Designing a minibinder for an Hpt domain-containing protein from Balneolaceae

Target sequence: MLKLDLSYLEDITGGDAEVIQEMLILFIEDIPQQISEIKEAIQGNNLEEMASHAHKLKPTLQYVGLSEAYEIVKNLEQIGKSGEGKENVKELFQKLERNSEEFMPVLKSHASSLD

Starting binder: SEARRRSRFAVDAEYLLRSNPDLQPLAEPFARIREKLFGGDADEPLSPEERETFRAVIAAYRAAQQ

Backbone model:
Amino acid sequence: MLKLDLSYLEDITGGDAEVIQEMLILFIEDIPQQISEIKEAIQGNNLEEMASHAHKLKPTLQYVGLSEAYEIVKNLEQIGKSGEGKENVKELFQKLERNSEEFMPVLKSHASSLD
Amino acid sequence: SEARRRSRFAVDAEYLLRSNPDLQPLAEPFARIREKLFGGDADEPLSPEERETFRAVIAAYRAAQQ
């Protein structure tokens, strides 16, 4: 079962539910947008763009404790920066997509529960 | 992302800090924290000092709404 870790957000906000909810809503909007940009970069064989969008997505995933997605995105960034491991990009991205199909409903449910 | 930079809390809090002399010392530290959390420019978690600053900003923001 996929599990969020919001302890970081709770610590930095002092548990302010309204600020936490606003941050989650922004992350919920940003994550699929960045995943889409990574996909487009891969389809265009633009590893530099792939690394750039992966870099931007990393902290968001870290803030909500999505460690599996974080590691996938970190690997995509590293491949894009180094050029080594390009043969793994499609499989890593498919894994990210499957992972996001699981975690996005969990994020949305949690954001709704803070009302 | 652009949506993250337009966070209502982040924009309103920064304005409050810049427009209140007693809170002005928090403005620049908060701007750096804002870039980390809402601008996507962080390589690492907020430091203990940054966390204290962020909590102080939230407290000030809530006090101003009363």

The structures and binding effects described here are a model's predictions, plausible perhaps, but never measured.

1. What does A42I + F54L do to the starting design, our first baseline? It is predicted to diminish binding. Binder loop residue Ala42 only grazes target Pro59 and Tyr63, while Phe54, in helix 4, packs against target Ile12 and Thr13. The candidate has no reliable pose. Leucine may cover that patch less fully, but the two effects cannot be separated here.

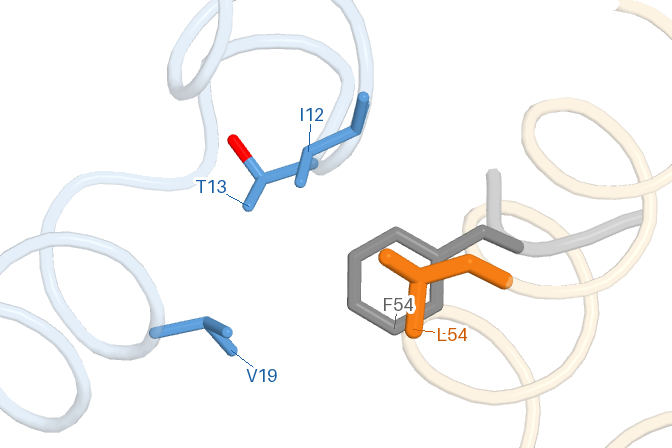
F54L near target Ile12, Thr13 and Val19, with the old side chain gray, the new one orange and target residues blue, as in all close-ups. Dashes in these pictures mark polar contacts in a single prediction; only those that persist from model to model count as bonds in the text.

2. How does I33V + A42I fare? Predicted binding diminishes. Position 33, in binder helix 3, makes no lasting target contact as either residue. Ile42 also finds no steady partner, where alanine brushed target Pro59 and Tyr63.

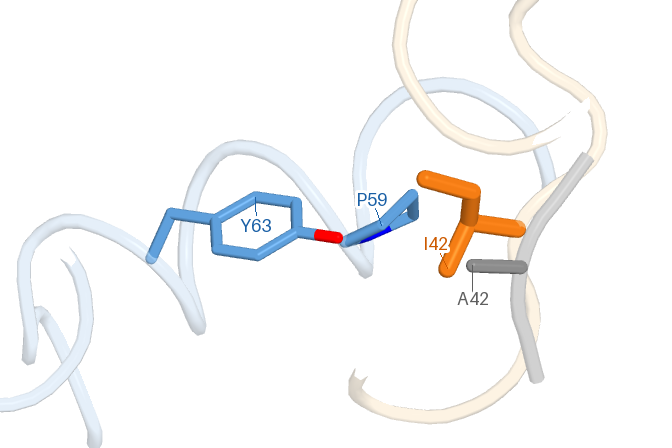
A42I beside target Pro59 and Tyr63.

3. What about S1Y + F9Y? The pair is predicted to diminish binding sharply. Binder Ser1 hardly reaches target Asp30, but Phe9, in helix 2, rests on target Val19 and hydrogen-bonds to Glu22 through its backbone. The candidate cannot be placed with confidence. An added hydroxyl may suit the nonpolar Val19 contact poorly, though either substitution could be responsible.

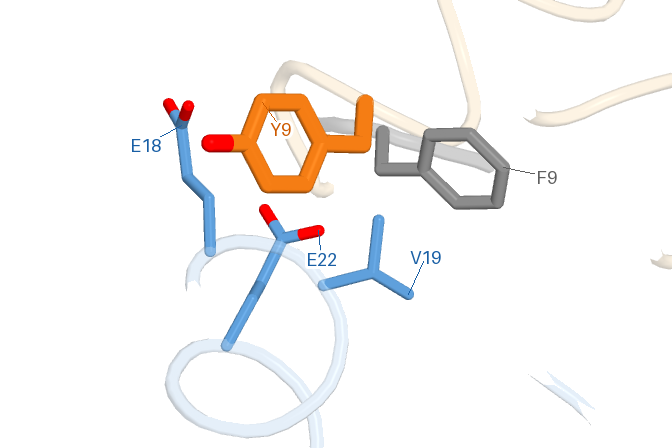
F9Y overlaid on the baseline pose, near target Glu18, Val19 and Glu22.

4. Does D12G + S47T change anything? It is predicted to diminish binding. Neither binder Asp12, in helix 2, nor loop residue Ser47 has a steady target contact, and the candidate's pose is uncertain, so contacts offer no explanation.

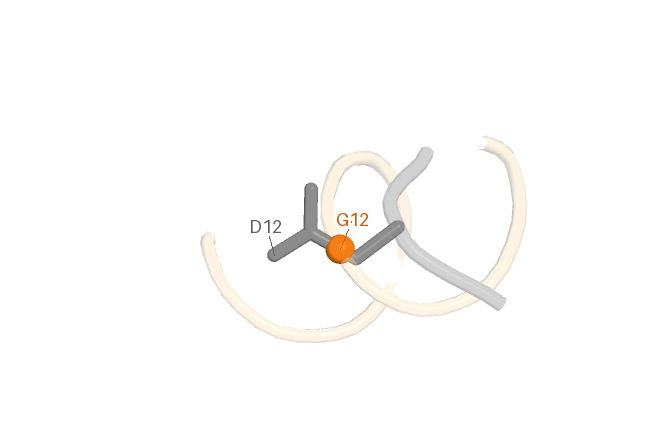
D12G, with no target residue close enough to draw.

5. What happens with E44D? Binding is expected to diminish. This binder loop residue keeps its charge and loses one carbon. Glu44 has no regular partner on the target, so it is unclear why the candidate lacks a dependable pose.

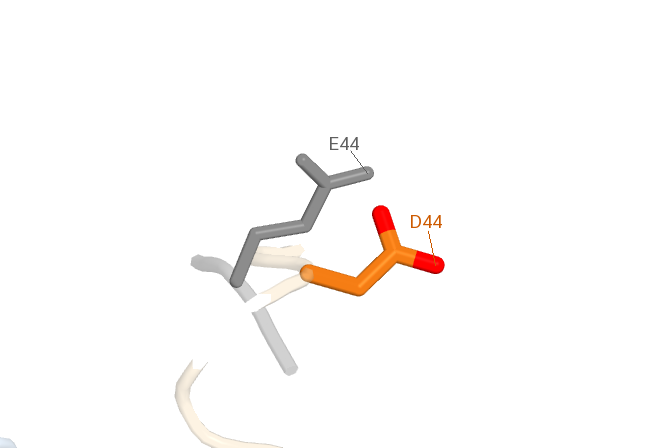
E44D, with no target residue within drawing range.

6. And A42I alone? It is predicted to diminish binding. Alanine's faint contact with target Pro59 and Tyr63 gives way to an uncertain pose. A larger nonpolar side chain could in principle reach those rings, but this version of the loop apparently cannot exploit it.

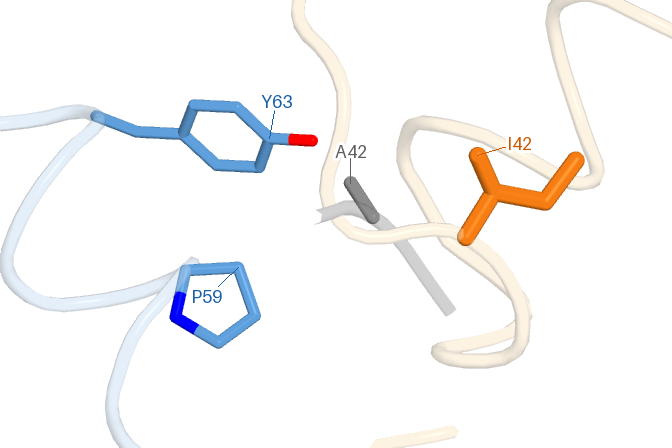
A42I near target Pro59 and Tyr63.

7. Where does L46F + R51M lead? The model predicts diminished binding, with no reliable pose. Binder Leu46, in the loop, makes a backbone hydrogen bond to target Tyr8, and Arg51, in helix 4, forms a salt bridge with target Asp11. Both pack against Ile12. Methionine cannot keep the charge pairing and phenylalanine may crowd the site, but neither is tested alone.

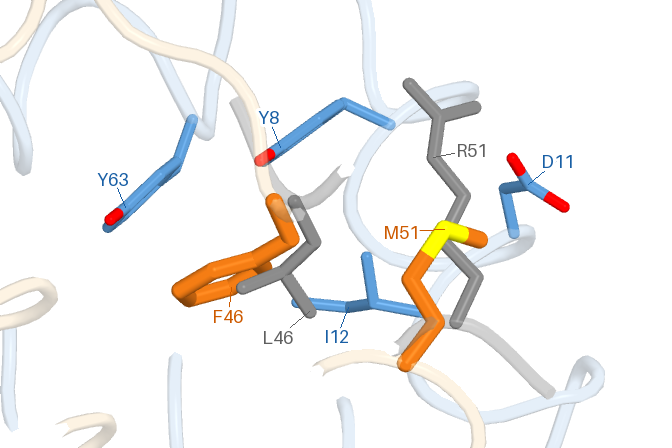
L46F + R51M with target Tyr8, Asp11, Ile12 and Tyr63.

8. What is the effect of L37R? It is predicted to diminish binding greatly. From binder helix 3, Leu37 nestles against target Ile12, Met23 and Tyr63. With arginine there is no trustworthy pose, probably because this largely hydrophobic patch accommodates a polar, charged group badly.

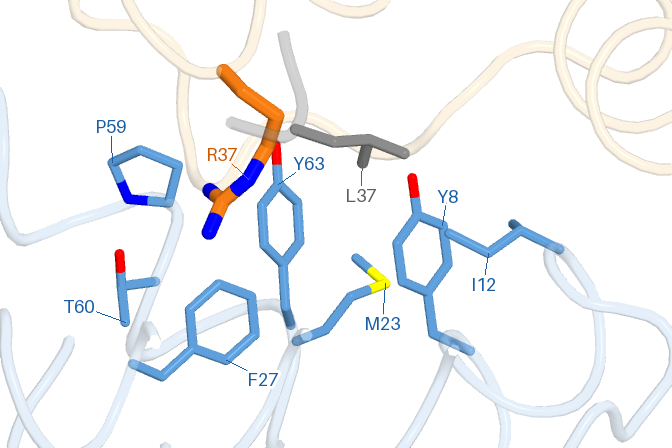
L37R overlaid on the baseline pose, among target residues including Ile12, Met23 and Tyr63.

9. How does E44D + P45L compare? It is predicted to boost binding and becomes the baseline. Binder Pro45 packs only against target Tyr8, whereas Leu45 reaches Gln62 and Tyr63 too. Binder Arg51 also gains contact with Tyr8, while Asp44 has no steady partner. Since E44D alone is unfavorable, the gain points to leucine, whose longer nonpolar side chain seems suited to spanning the two tyrosines.

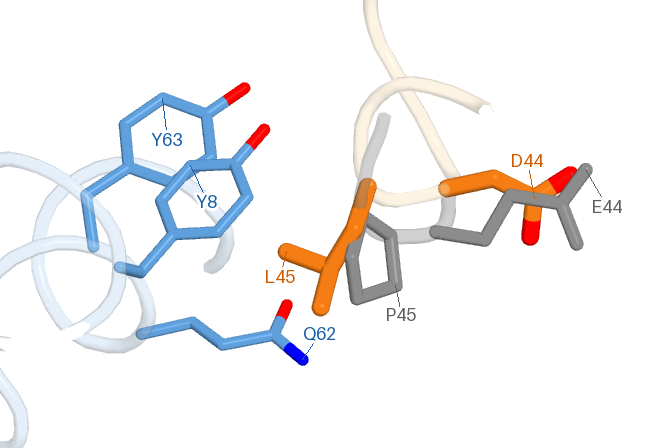
E44D + P45L beside target Tyr8, Gln62 and Tyr63.

10. What does S1H do? Predicted binding diminishes. At the binder's N-terminus, serine skims target Asp30 and Gln33, and histidine skims only Gln33. Binder Phe54 gains packing against target Met23. These small shifts do not clearly explain the decline.

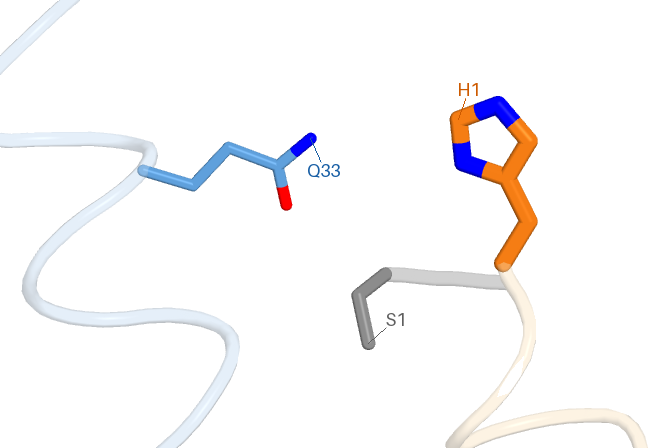
S1H near target Gln33, with the old binder overlaid on the new pose.

11. What comes of E35R + A42I? The pair is predicted to boost binding, and both substitutions enter the baseline. Position 35, in binder helix 3, has no steady target contact before or after. Ile42 now packs against target Pro59 and Tyr63, which alanine only brushed. The backbones of binder Asp44 and Leu46 gain hydrogen bonds to Tyr63, and Phe54 reaches target Val19. Binder Leu37, Arg51 and Arg55 lose their packing on target Ile12, Tyr8 and Gly14, respectively. The altered loop may now present isoleucine better, although Arg35 could also contribute.

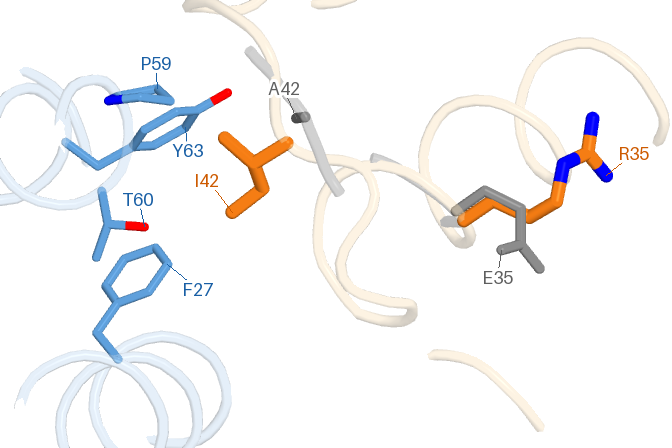
E35R + A42I with target Phe27, Pro59, Thr60 and Tyr63, the old binder overlaid on the new pose.

12. What about F38N? A steep drop in binding is predicted. Phe38, in binder helix 3, lies against target Met23 and Leu26, and the asparagine candidate has no dependable pose. A small polar amide is probably a poor replacement for a broad ring on these greasy side chains.

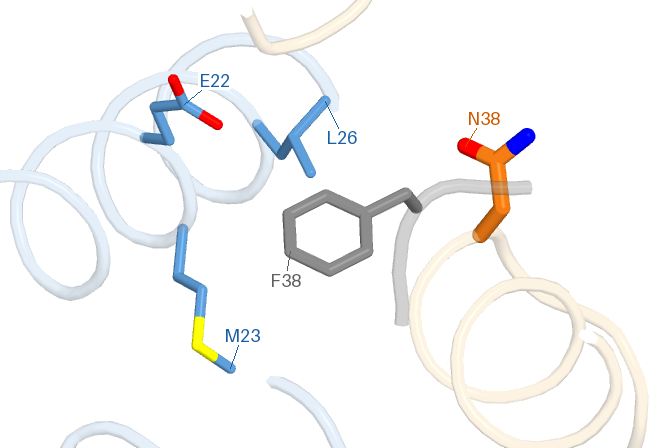
F38N overlaid on the baseline pose, near target Glu22, Met23 and Leu26.

13. How does D12G fare by itself? It is predicted to boost binding and is carried forward. Binder position 12 still has no lasting target contact, though Arg55, in helix 4, gains packing against target Ile12. Any benefit is presumably indirect. Candidate 4 pairs this substitution with S47T on an earlier baseline, and either difference could explain its opposite result.

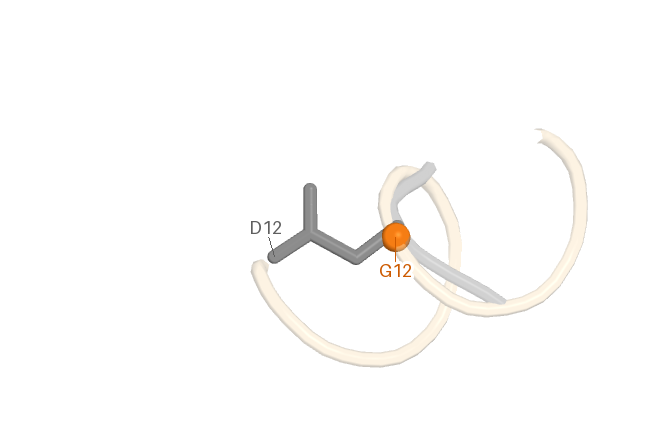
D12G, with no target residue near enough to show.

14. What follows from L37S + L45F? Binding is predicted to diminish markedly, and the pose becomes uncertain. In the baseline, binder Leu37 packs against target Met23 and Tyr63, and Leu45 against Tyr8, Gln62 and Tyr63. Serine, like arginine earlier, removes a hydrophobic side chain from position 37. That is a plausible cause, but Phe45 may share the blame.

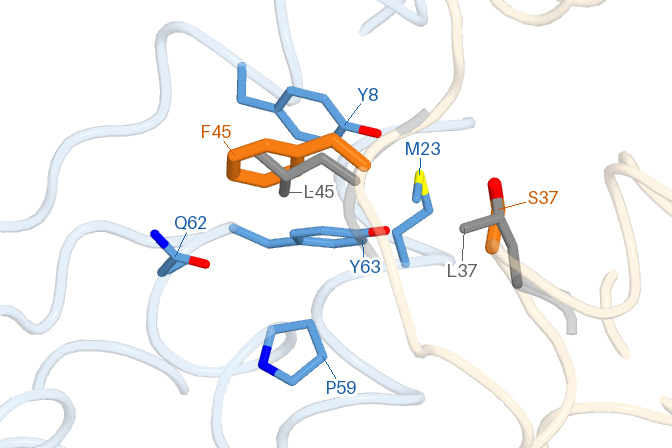
L37S + L45F with target Tyr8, Met23, Pro59, Gln62 and Tyr63.

15. What does S7A + R8K bring? It is predicted to diminish binding. Binder Ser7, just before helix 2, hydrogen-bonds to target Glu22, which alanine hardly touches. Lys8 keeps arginine's backbone bond to Glu22. Binder Arg4 gains packing on target Leu26 and a salt bridge to Asp30, yet the lost hydroxyl may matter more. An effect of Lys8 cannot be excluded.

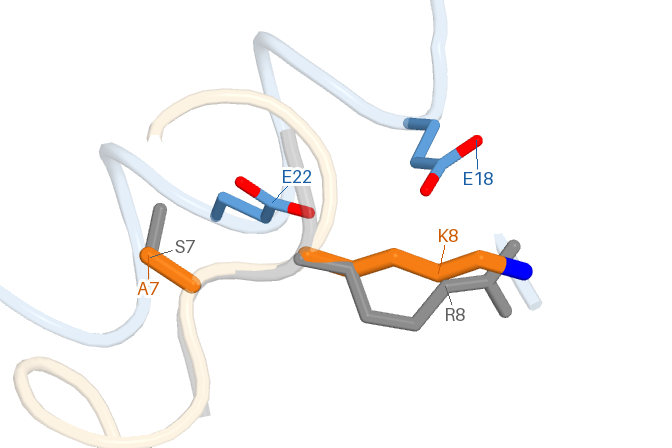
S7A + R8K near target Glu18 and Glu22.

16. What is the result of K36Y + L46D? The pair is predicted to diminish binding severely, leaving no reliable pose. Binder Lys36, in helix 3, only grazes target Tyr63. Leu46 packs against target Ile12 while its backbone hydrogen-bonds to Tyr8 and Tyr63. Aspartate would put a charge against nonpolar surface, a likely penalty, though Tyr36 is not tested separately.

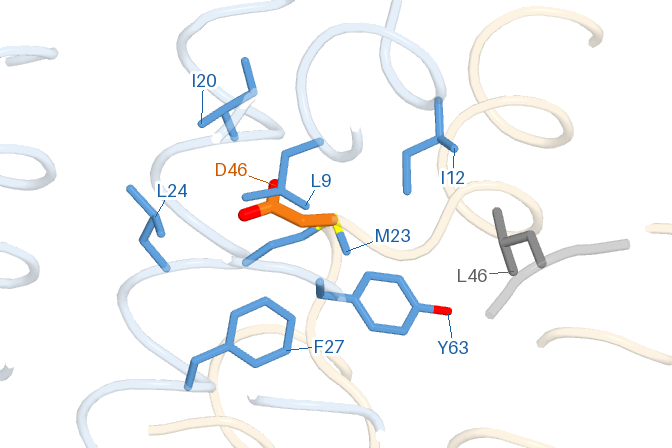
L46D overlaid on the baseline pose, among target residues including Ile12, Met23 and Tyr63.

The best design is candidate 13, which carries D12G + E35R + A42I + E44D + P45L. It is predicted to bind far better than the start, with a confidently modelled interface.

Final binder: SEARRRSRFAVGAEYLLRSNPDLQPLAEPFARIRRKLFGGDIDDLLSPEERETFRAVIAAYRAAQQ

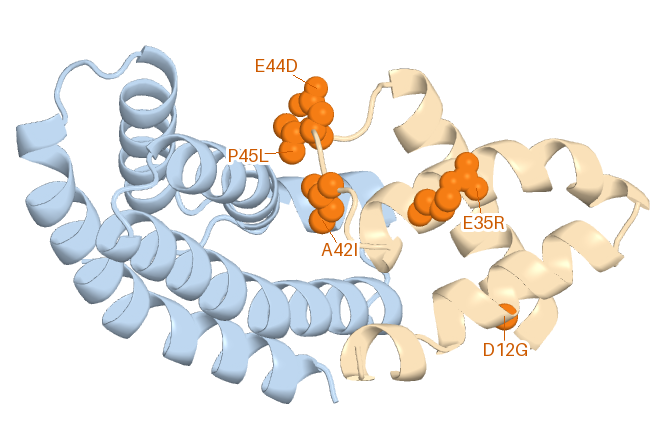
The final complex, with the target pale blue, the binder pale orange and side chains that differ from the start as orange spheres.

What does this target want from a binder? The predictions favor a hydrophobic center: binder Leu37 and Phe38 covering target Met23, Leu26 and Tyr63, with Phe54 on Ile12, Val19 and Met23, and Phe9 and Ile58 also on Val19. In the loop, they favor Leu45 across target Tyr8, Gln62 and Tyr63, and Leu46 on Ile12, supported by backbone hydrogen bonds to both tyrosines. Binder Ile42 fits against target Phe27, Pro59 and Tyr63, but appears in an improved design only alongside other substitutions.

Around this center, the modelled interface answers acidic target residues with hydrogen-bond donors and positive charges: binder Ser7 meets Glu22, Arg51 meets Asp11, and Arg62 meets Asp16 and Glu18. The predictions argue most clearly against polar or charged replacements at binder positions 37 and 38. Less certainly, since the evidence comes from pairs, they discourage a charge at 46 and the removal of Ser7's hydroxyl or Arg51's charge.